# Mutating a minibinder against a bacterial DUF2442 protein

The target was a bacterial DUF2442 domain-containing protein: MEFLPSVIRAEYRGGYRLHLTFNDNSQGTVDFARWFNGPIFEPLKDQGYFRRFFLEGGTVSWPNGADIAPETLYEHATSGQPA

The starting design was a 93-residue minibinder: SNRTYNLGLEDKGNYVNLVLLVDLNDPSRAVLRVEAPKEMSMDRVYKIMKKYADEIREVVEEILGPYVGKLRVIMPDGREMSFDEFIREVRSR

Predicted starting complex, target first:
Amino acid sequence: MEFLPSVIRAEYRGGYRLHLTFNDNSQGTVDFARWFNGPIFEPLKDQGYFRRFFLEGGTVSWPNGADIAPETLYEHATSGQPA
Amino acid sequence: SNRTYNLGLEDKGNYVNLVLLVDLNDPSRAVLRVEAPKEMSMDRVYKIMKKYADEIREVVEEILGPYVGKLRVIMPDGREMSFDEFIREVRSR
Repeated sequence: MEFLPSVIRAEYRGGYRLHLTFNDNSQGTVDFARWFNGPIFEPLKDQGYFRRFFLEGGTVSWPNGADIAPETLYEHATSGQPA
Repeated sequence: SNRTYNLGLEDKGNYVNLVLLVDLNDPSRAVLRVEAPKEMSMDRVYKIMKKYADEIREVVEEILGPYVGKLRVIMPDGREMSFDEFIREVRSR
């Protein structure tokens, strides 16, 4: 079966960085600023708002509906390592 | 459905994470866990949290609304308290 990454833990690491743990216990720190383009992501440029993230559905989300696909987070957290 | 809200607190490269576990079907069962590195003293944990005391209260109250009165807070040393007791301790230490 195909591996479906799911974020099970996220910890703030300053700026726009979160340290993520996935359902296979792999981990990595991801800088989310790379995705801050477009209106839904504009509020995340405020670090106070960025720090209000939550985990739902196996990924990181914000109250305005912004989220990033878990597969994308997995790739960046693991530096492109094969699953 | 469950949500795990995080509020990351930082002071000079040291991090404390407040993790609010919410069952969206029953928010009265929510739990707030204070997570810190095992090596971090409770004095340092409180020092960091004190910087953010108003934000902690505002964010948790925004998420839970009337359910904040039932919220239990679990400290890194295992102590358990109400949210009101927690905020008072954070502000007084």

The binder's first strand ran alongside the target's F53, F54 and L55, pairing backbone to backbone. Its second strand met a neighboring target stretch, E11 to G14, while its third strand and first helix offered glutamates to the target's R9 and R52.

Every structure and outcome here came from computation, and none was measured at the bench. Each variant was compared with the reference, the best design up to that point, and a mutation was carried forward only if it improved on it.

## E55->R

E55->R was predicted to be very harmful. In the binder's first helix, E55 had only grazed the target's G48 and R51; with arginine there, the binder could not be placed reliably at all. That left no contacts to inspect, but a positive charge near the target's R51 and R52 was a plausible cause.

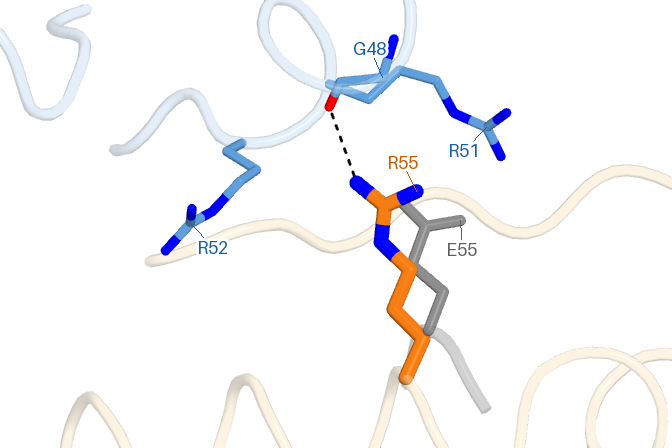
E55->R near the target's G48, R51 and R52, with the old side chain in gray, the new one in orange and target residues in blue. Throughout, dashed lines are the polar contacts of just the one model drawn; the text counts only contacts that most of the models share.

## R3->Y

With R3->Y, predicted affinity held about level. R3, on the binder's first strand, had rested against the target's F54 and E56 and formed a salt bridge with E56. Tyrosine gave up F54 but still touched E56, now through a hydrogen bond. The charge pair was apparently replaceable.

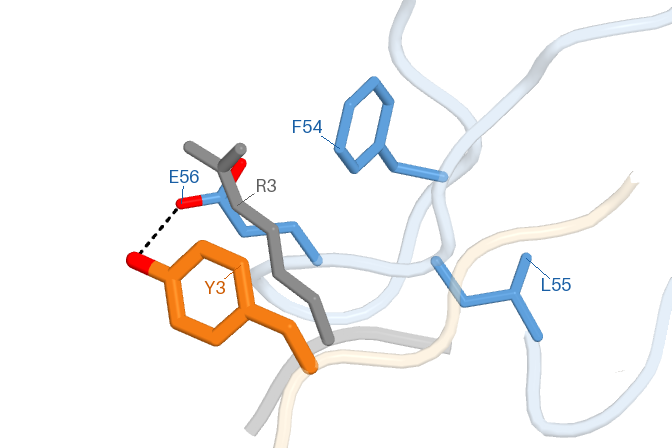
R3->Y beside the target's F54, L55 and E56.

## V19->M

V19->M was predicted to boost binding greatly. Valine, on the binder's second strand, had made no lasting contact with the target, whereas the longer, flexible methionine reached the target's R9. Arginine has a hydrocarbon stem, so this probably added useful nonpolar contact.

Elsewhere, the binder's G8 gained a backbone pairing with the target's R51, and the binder's E35 no longer sat close to a like charge, the target's E11. This variant became the reference.

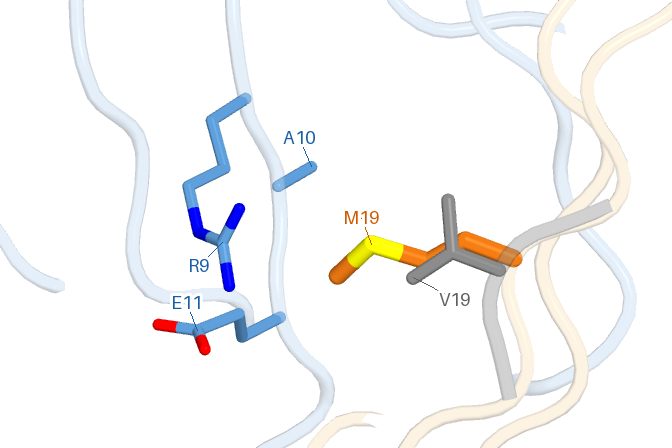
V19->M with the target's R9, A10 and E11.

## N2->L

The modelled interface deteriorated sharply with N2->L. Near the start of the binder's first strand, asparagine and leucine alike just brushed the target's L55 and E56. The contacts did not explain the loss.

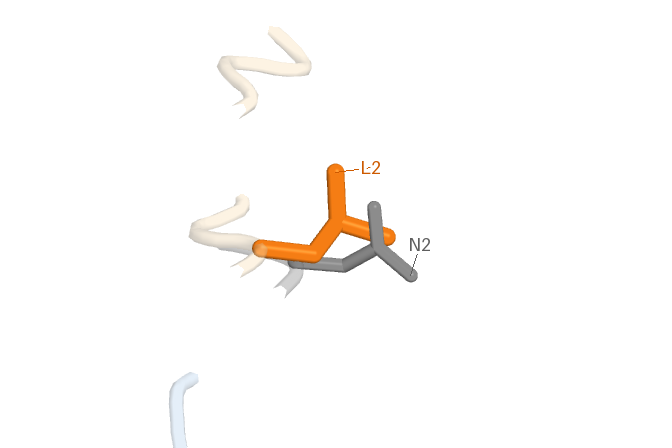
N2->L, with no target residue near enough to draw.

## G8->E

Predicted affinity fell steeply with G8->E. The binder's G8, on the first strand, had hydrogen-bonded to the target's R51 through its backbone. Glutamate lost that attachment, and although it formed a salt bridge with the target's R13, it also came close to the target's negative E11.

The binder's N6 lost its backbone pairing with the target's F53, and the binder's Y15 let go of the target's R13. A new salt bridge seemed poor compensation for disturbing both strands.

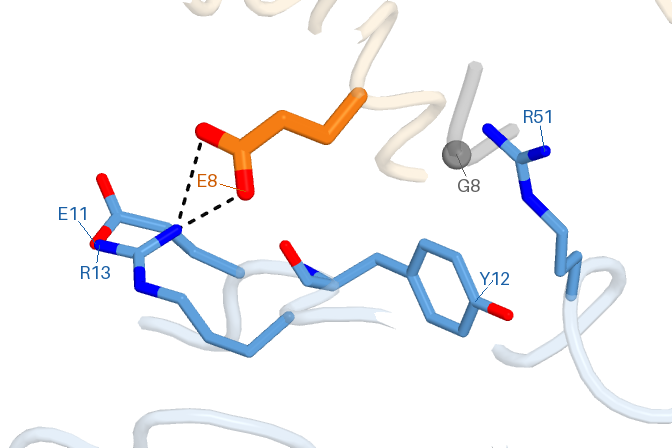
G8->E among the target's E11, Y12, R13 and R51.

## N17->V

N17->V was predicted to diminish binding severely. On the binder's second strand, N17 had lain against the target's E11 and Y12 and hydrogen-bonded to the backbone of Y12. Valine, which has no polar side-chain group, kept only the E11 contact.

The binder's N6 and G8 also lost their backbone bonds to the target's F53 and R51, suggesting that the asparagine helped seat the neighboring strand too.

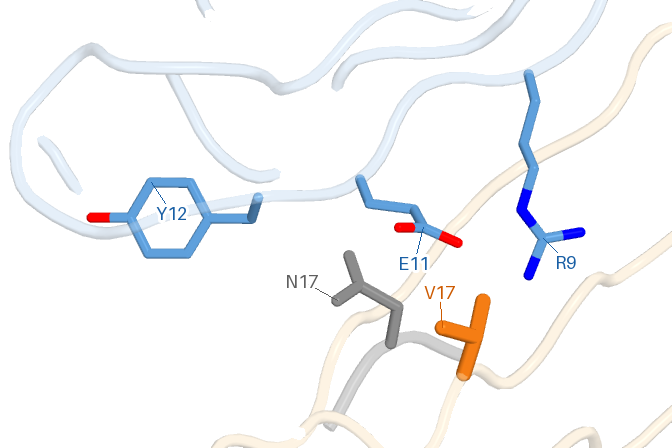
N17->V facing the target's R9, E11 and Y12.

## E55->K

E55->K was predicted to be strongly harmful. In this reference, the binder's E55 formed a salt bridge with the target's R51, so lysine turned an attraction into a meeting of like charges. The binder's G8 lost its backbone pairing with that arginine, and the binder's V59 left the target's R52. Together with E55->R, this pointed to a patch that disfavored positive charge.

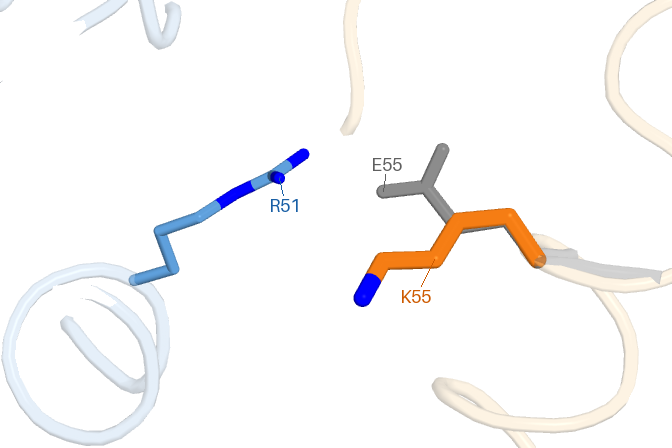
E55->K near the target's R51, with the old binder laid onto the new pose.

## M19->Q

Predicted affinity fell with M19->Q. The binder's methionine had leaned on the target's R9, while glutamine, similar in length but polar, only skimmed R9 and A10. In this reference, it seemed to offer nothing in return for the lost packing.

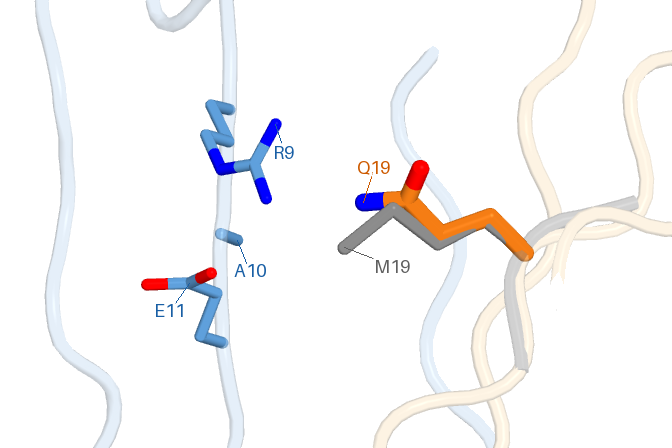
M19->Q with the target's R9, A10 and E11.

## N2->H

The modelled interface deteriorated with N2->H, though less than with leucine. Histidine kept the same faint contact with the target's L55 and E56. The binder's N6 lost a hydrogen bond to the backbone of the target's A10, but R3->Y had shed that bond harmlessly, so the cause remained unclear.

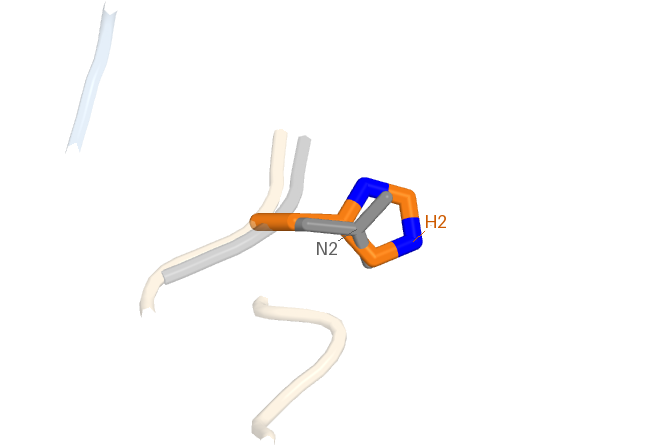
N2->H, with no target residue within drawing range.

## Y5->R

For Y5->R, the prediction was a large drop in affinity. The binder's Y5, on the first strand, had set its ring against the target's F54. Arginine still touched F54, and the N6 bond to the target's A10 disappeared again. A flexible, charged side chain was probably a poorer partner for phenylalanine than another aromatic ring.

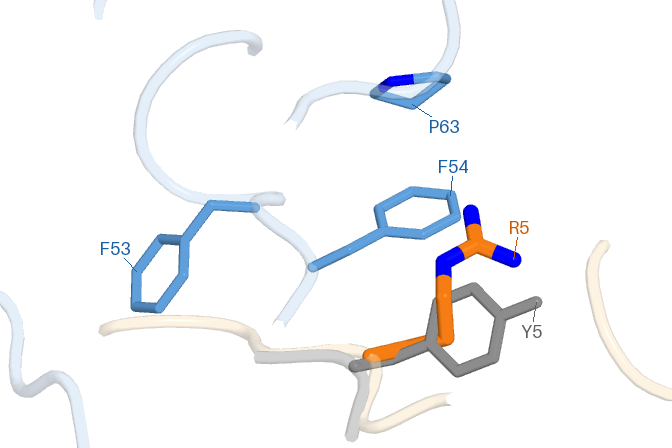
Y5->R near the target's F53, F54 and P63.

## T4->L

T4->L was predicted to be harmless, but brought no gain. The binder's first strand kept its backbone pairing with the target's L55, and leucine added side-chain contact there. The binder's M19 also reached the target's E11, while N6 lost its bond to the target's A10. The backbone seemed to matter more here than the side chain.

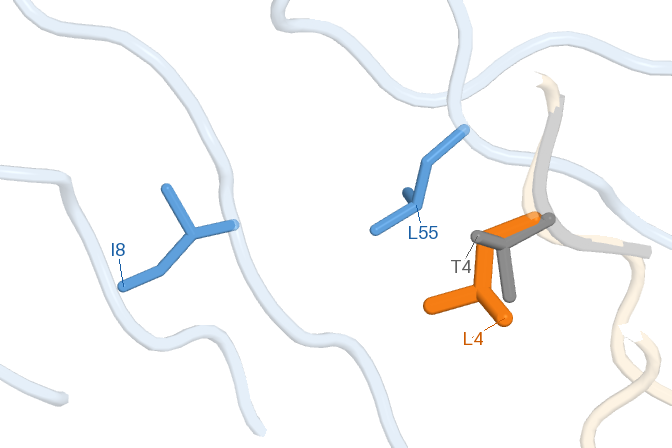
T4->L beside the target's I8 and L55.

## L21->P

The modelled interface improved greatly with L21->P. Neither leucine nor proline, on the binder's second strand, kept any sustained contact with the target, and the only contact change was the loss of the bond between the binder's N6 and the target's A10.

The contacts therefore could not account for the gain. Proline restricts the backbone and might have favored a shape suited to the target, but that was conjecture. This variant, carrying both M19 and P21, became the reference.

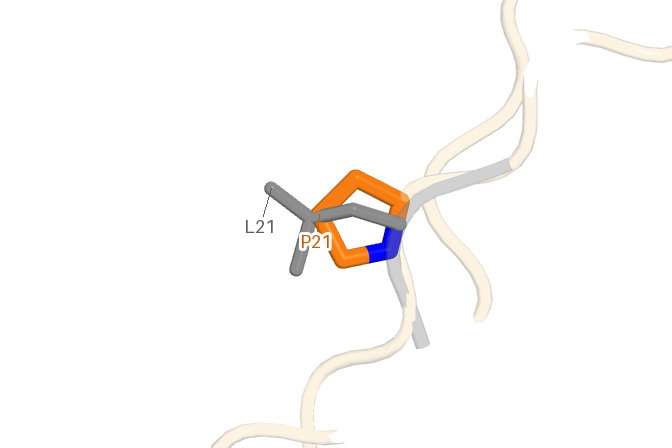
L21->P, with no target residue close enough to show.

## N2->L, with P21 present

This time, N2->L left predicted affinity essentially unchanged. The binder's residue 2 still made only glancing contact with the target's L55 and E56. The earlier penalty thus seemed to depend on the rest of the binder, in a way the contacts did not reveal.

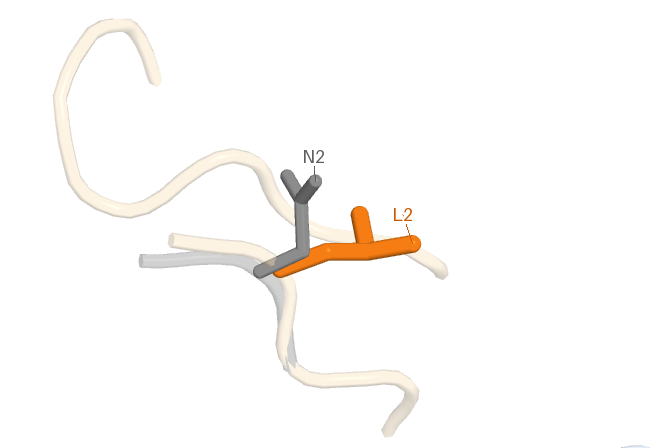
N2->L, with no target residue near enough to appear.

## M19->Q, with P21 present

On the new reference, M19->Q was predicted to be harmless. The binder again lost its packing against the target's R9, but glutamine now hydrogen-bonded to the backbone of the target's A10. That bond may have repaid the loss, as the earlier light contacts had not.

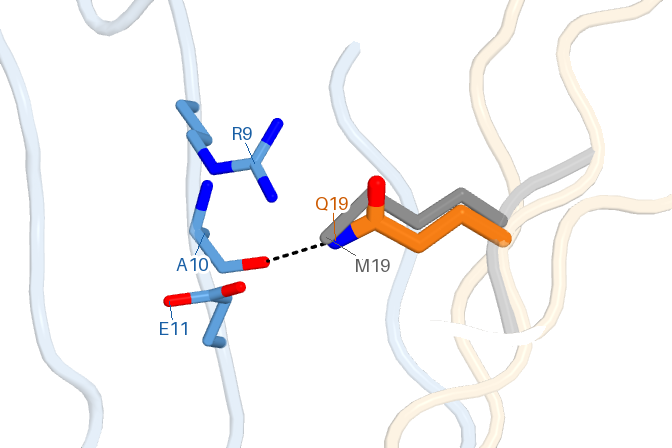
M19->Q alongside the target's R9, A10 and E11.

## L24->F

The modelled interface neither improved nor deteriorated appreciably with L24->F. In a binder loop, leucine had just reached the target's E56, and phenylalanine made no persistent contact. This peripheral position apparently contributed little.

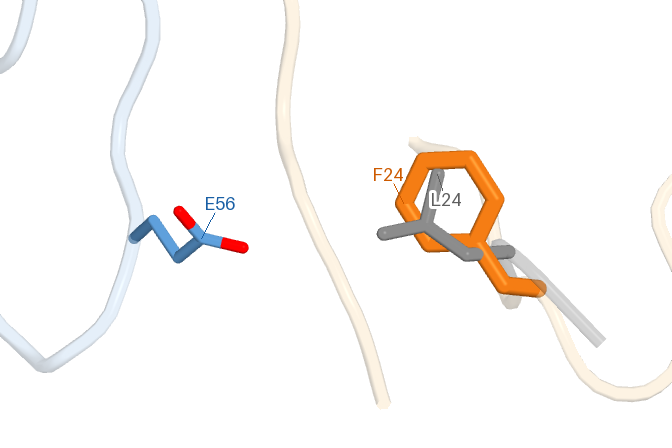
L24->F near the target's E56.

## R3->L

R3->L was predicted to make little difference to binding. Leucine stayed against the target's F54 and E56 without the salt bridge, and the binder's T4 gained contact with the target's L55. As with tyrosine, position 3 appeared to manage without a charge.

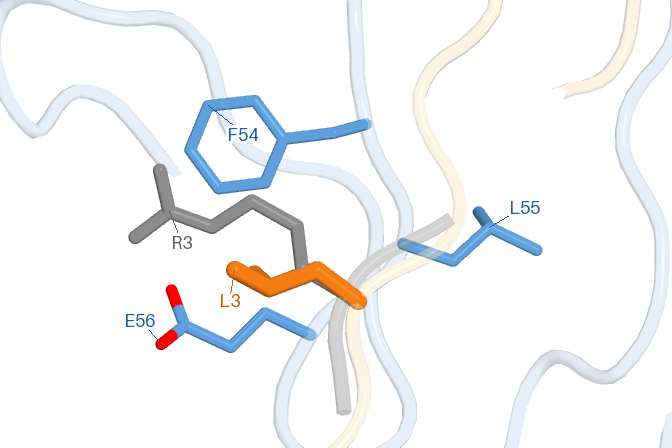
R3->L beside the target's F54, L55 and E56.

## The final design

The best design overall carried V19->M and L21->P: SNRTYNLGLEDKGNYVNLMLPVDLNDPSRAVLRVEAPKEMSMDRVYKIMKKYADEIREVVEEILGPYVGKLRVIMPDGREMSFDEFIREVRSR

Its interface was modelled with confidence, and its predicted binding was far better than that of the starting design.

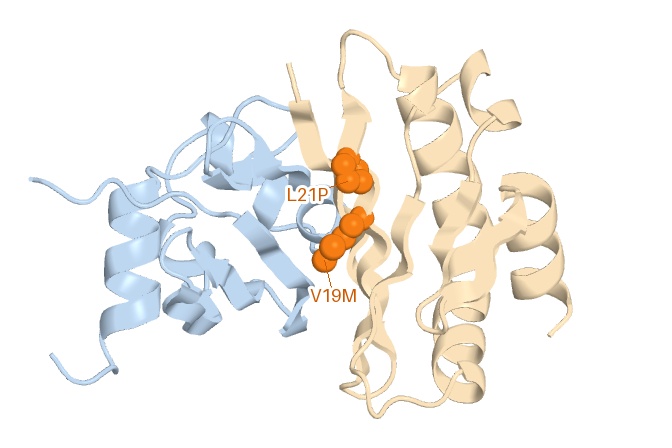
The final complex, with the target in pale blue, the binder in pale orange and the side chains that differ from the start as orange spheres.

## What this target wants

The predictions favored a first strand paired with the target's backbone, through binder positions 4, 6 and 8 to the target's L55, F53 and R51. Along it, they preferred glycine to glutamate at 8, and an aromatic ring at 5 against the target's F54.

On the second strand, they favored asparagine at 17, bonded to the backbone of the target's Y12, with the binder's Y15 lying across the target's Y12 to G14. Position 19 did best with reach: methionine against the target's R9 or, with P21 present, glutamine bonded to the target's A10. Proline at 21 was favored without touching the target.

The target's arginines were met by acidic side chains: the binder's E55 bridged R51 and R52, and the binder's E35, never varied, bridged R9. The binder's Y52 and V59 added packing against the target's R51 and R52, respectively.

Binder positions 3, 4 and 24 tolerated the substitutions tried, while position 2 tolerated leucine only with P21 present. The predictions argued most clearly against positive charge at 55 or 5, glutamate at 8, and a nonpolar replacement such as valine at 17.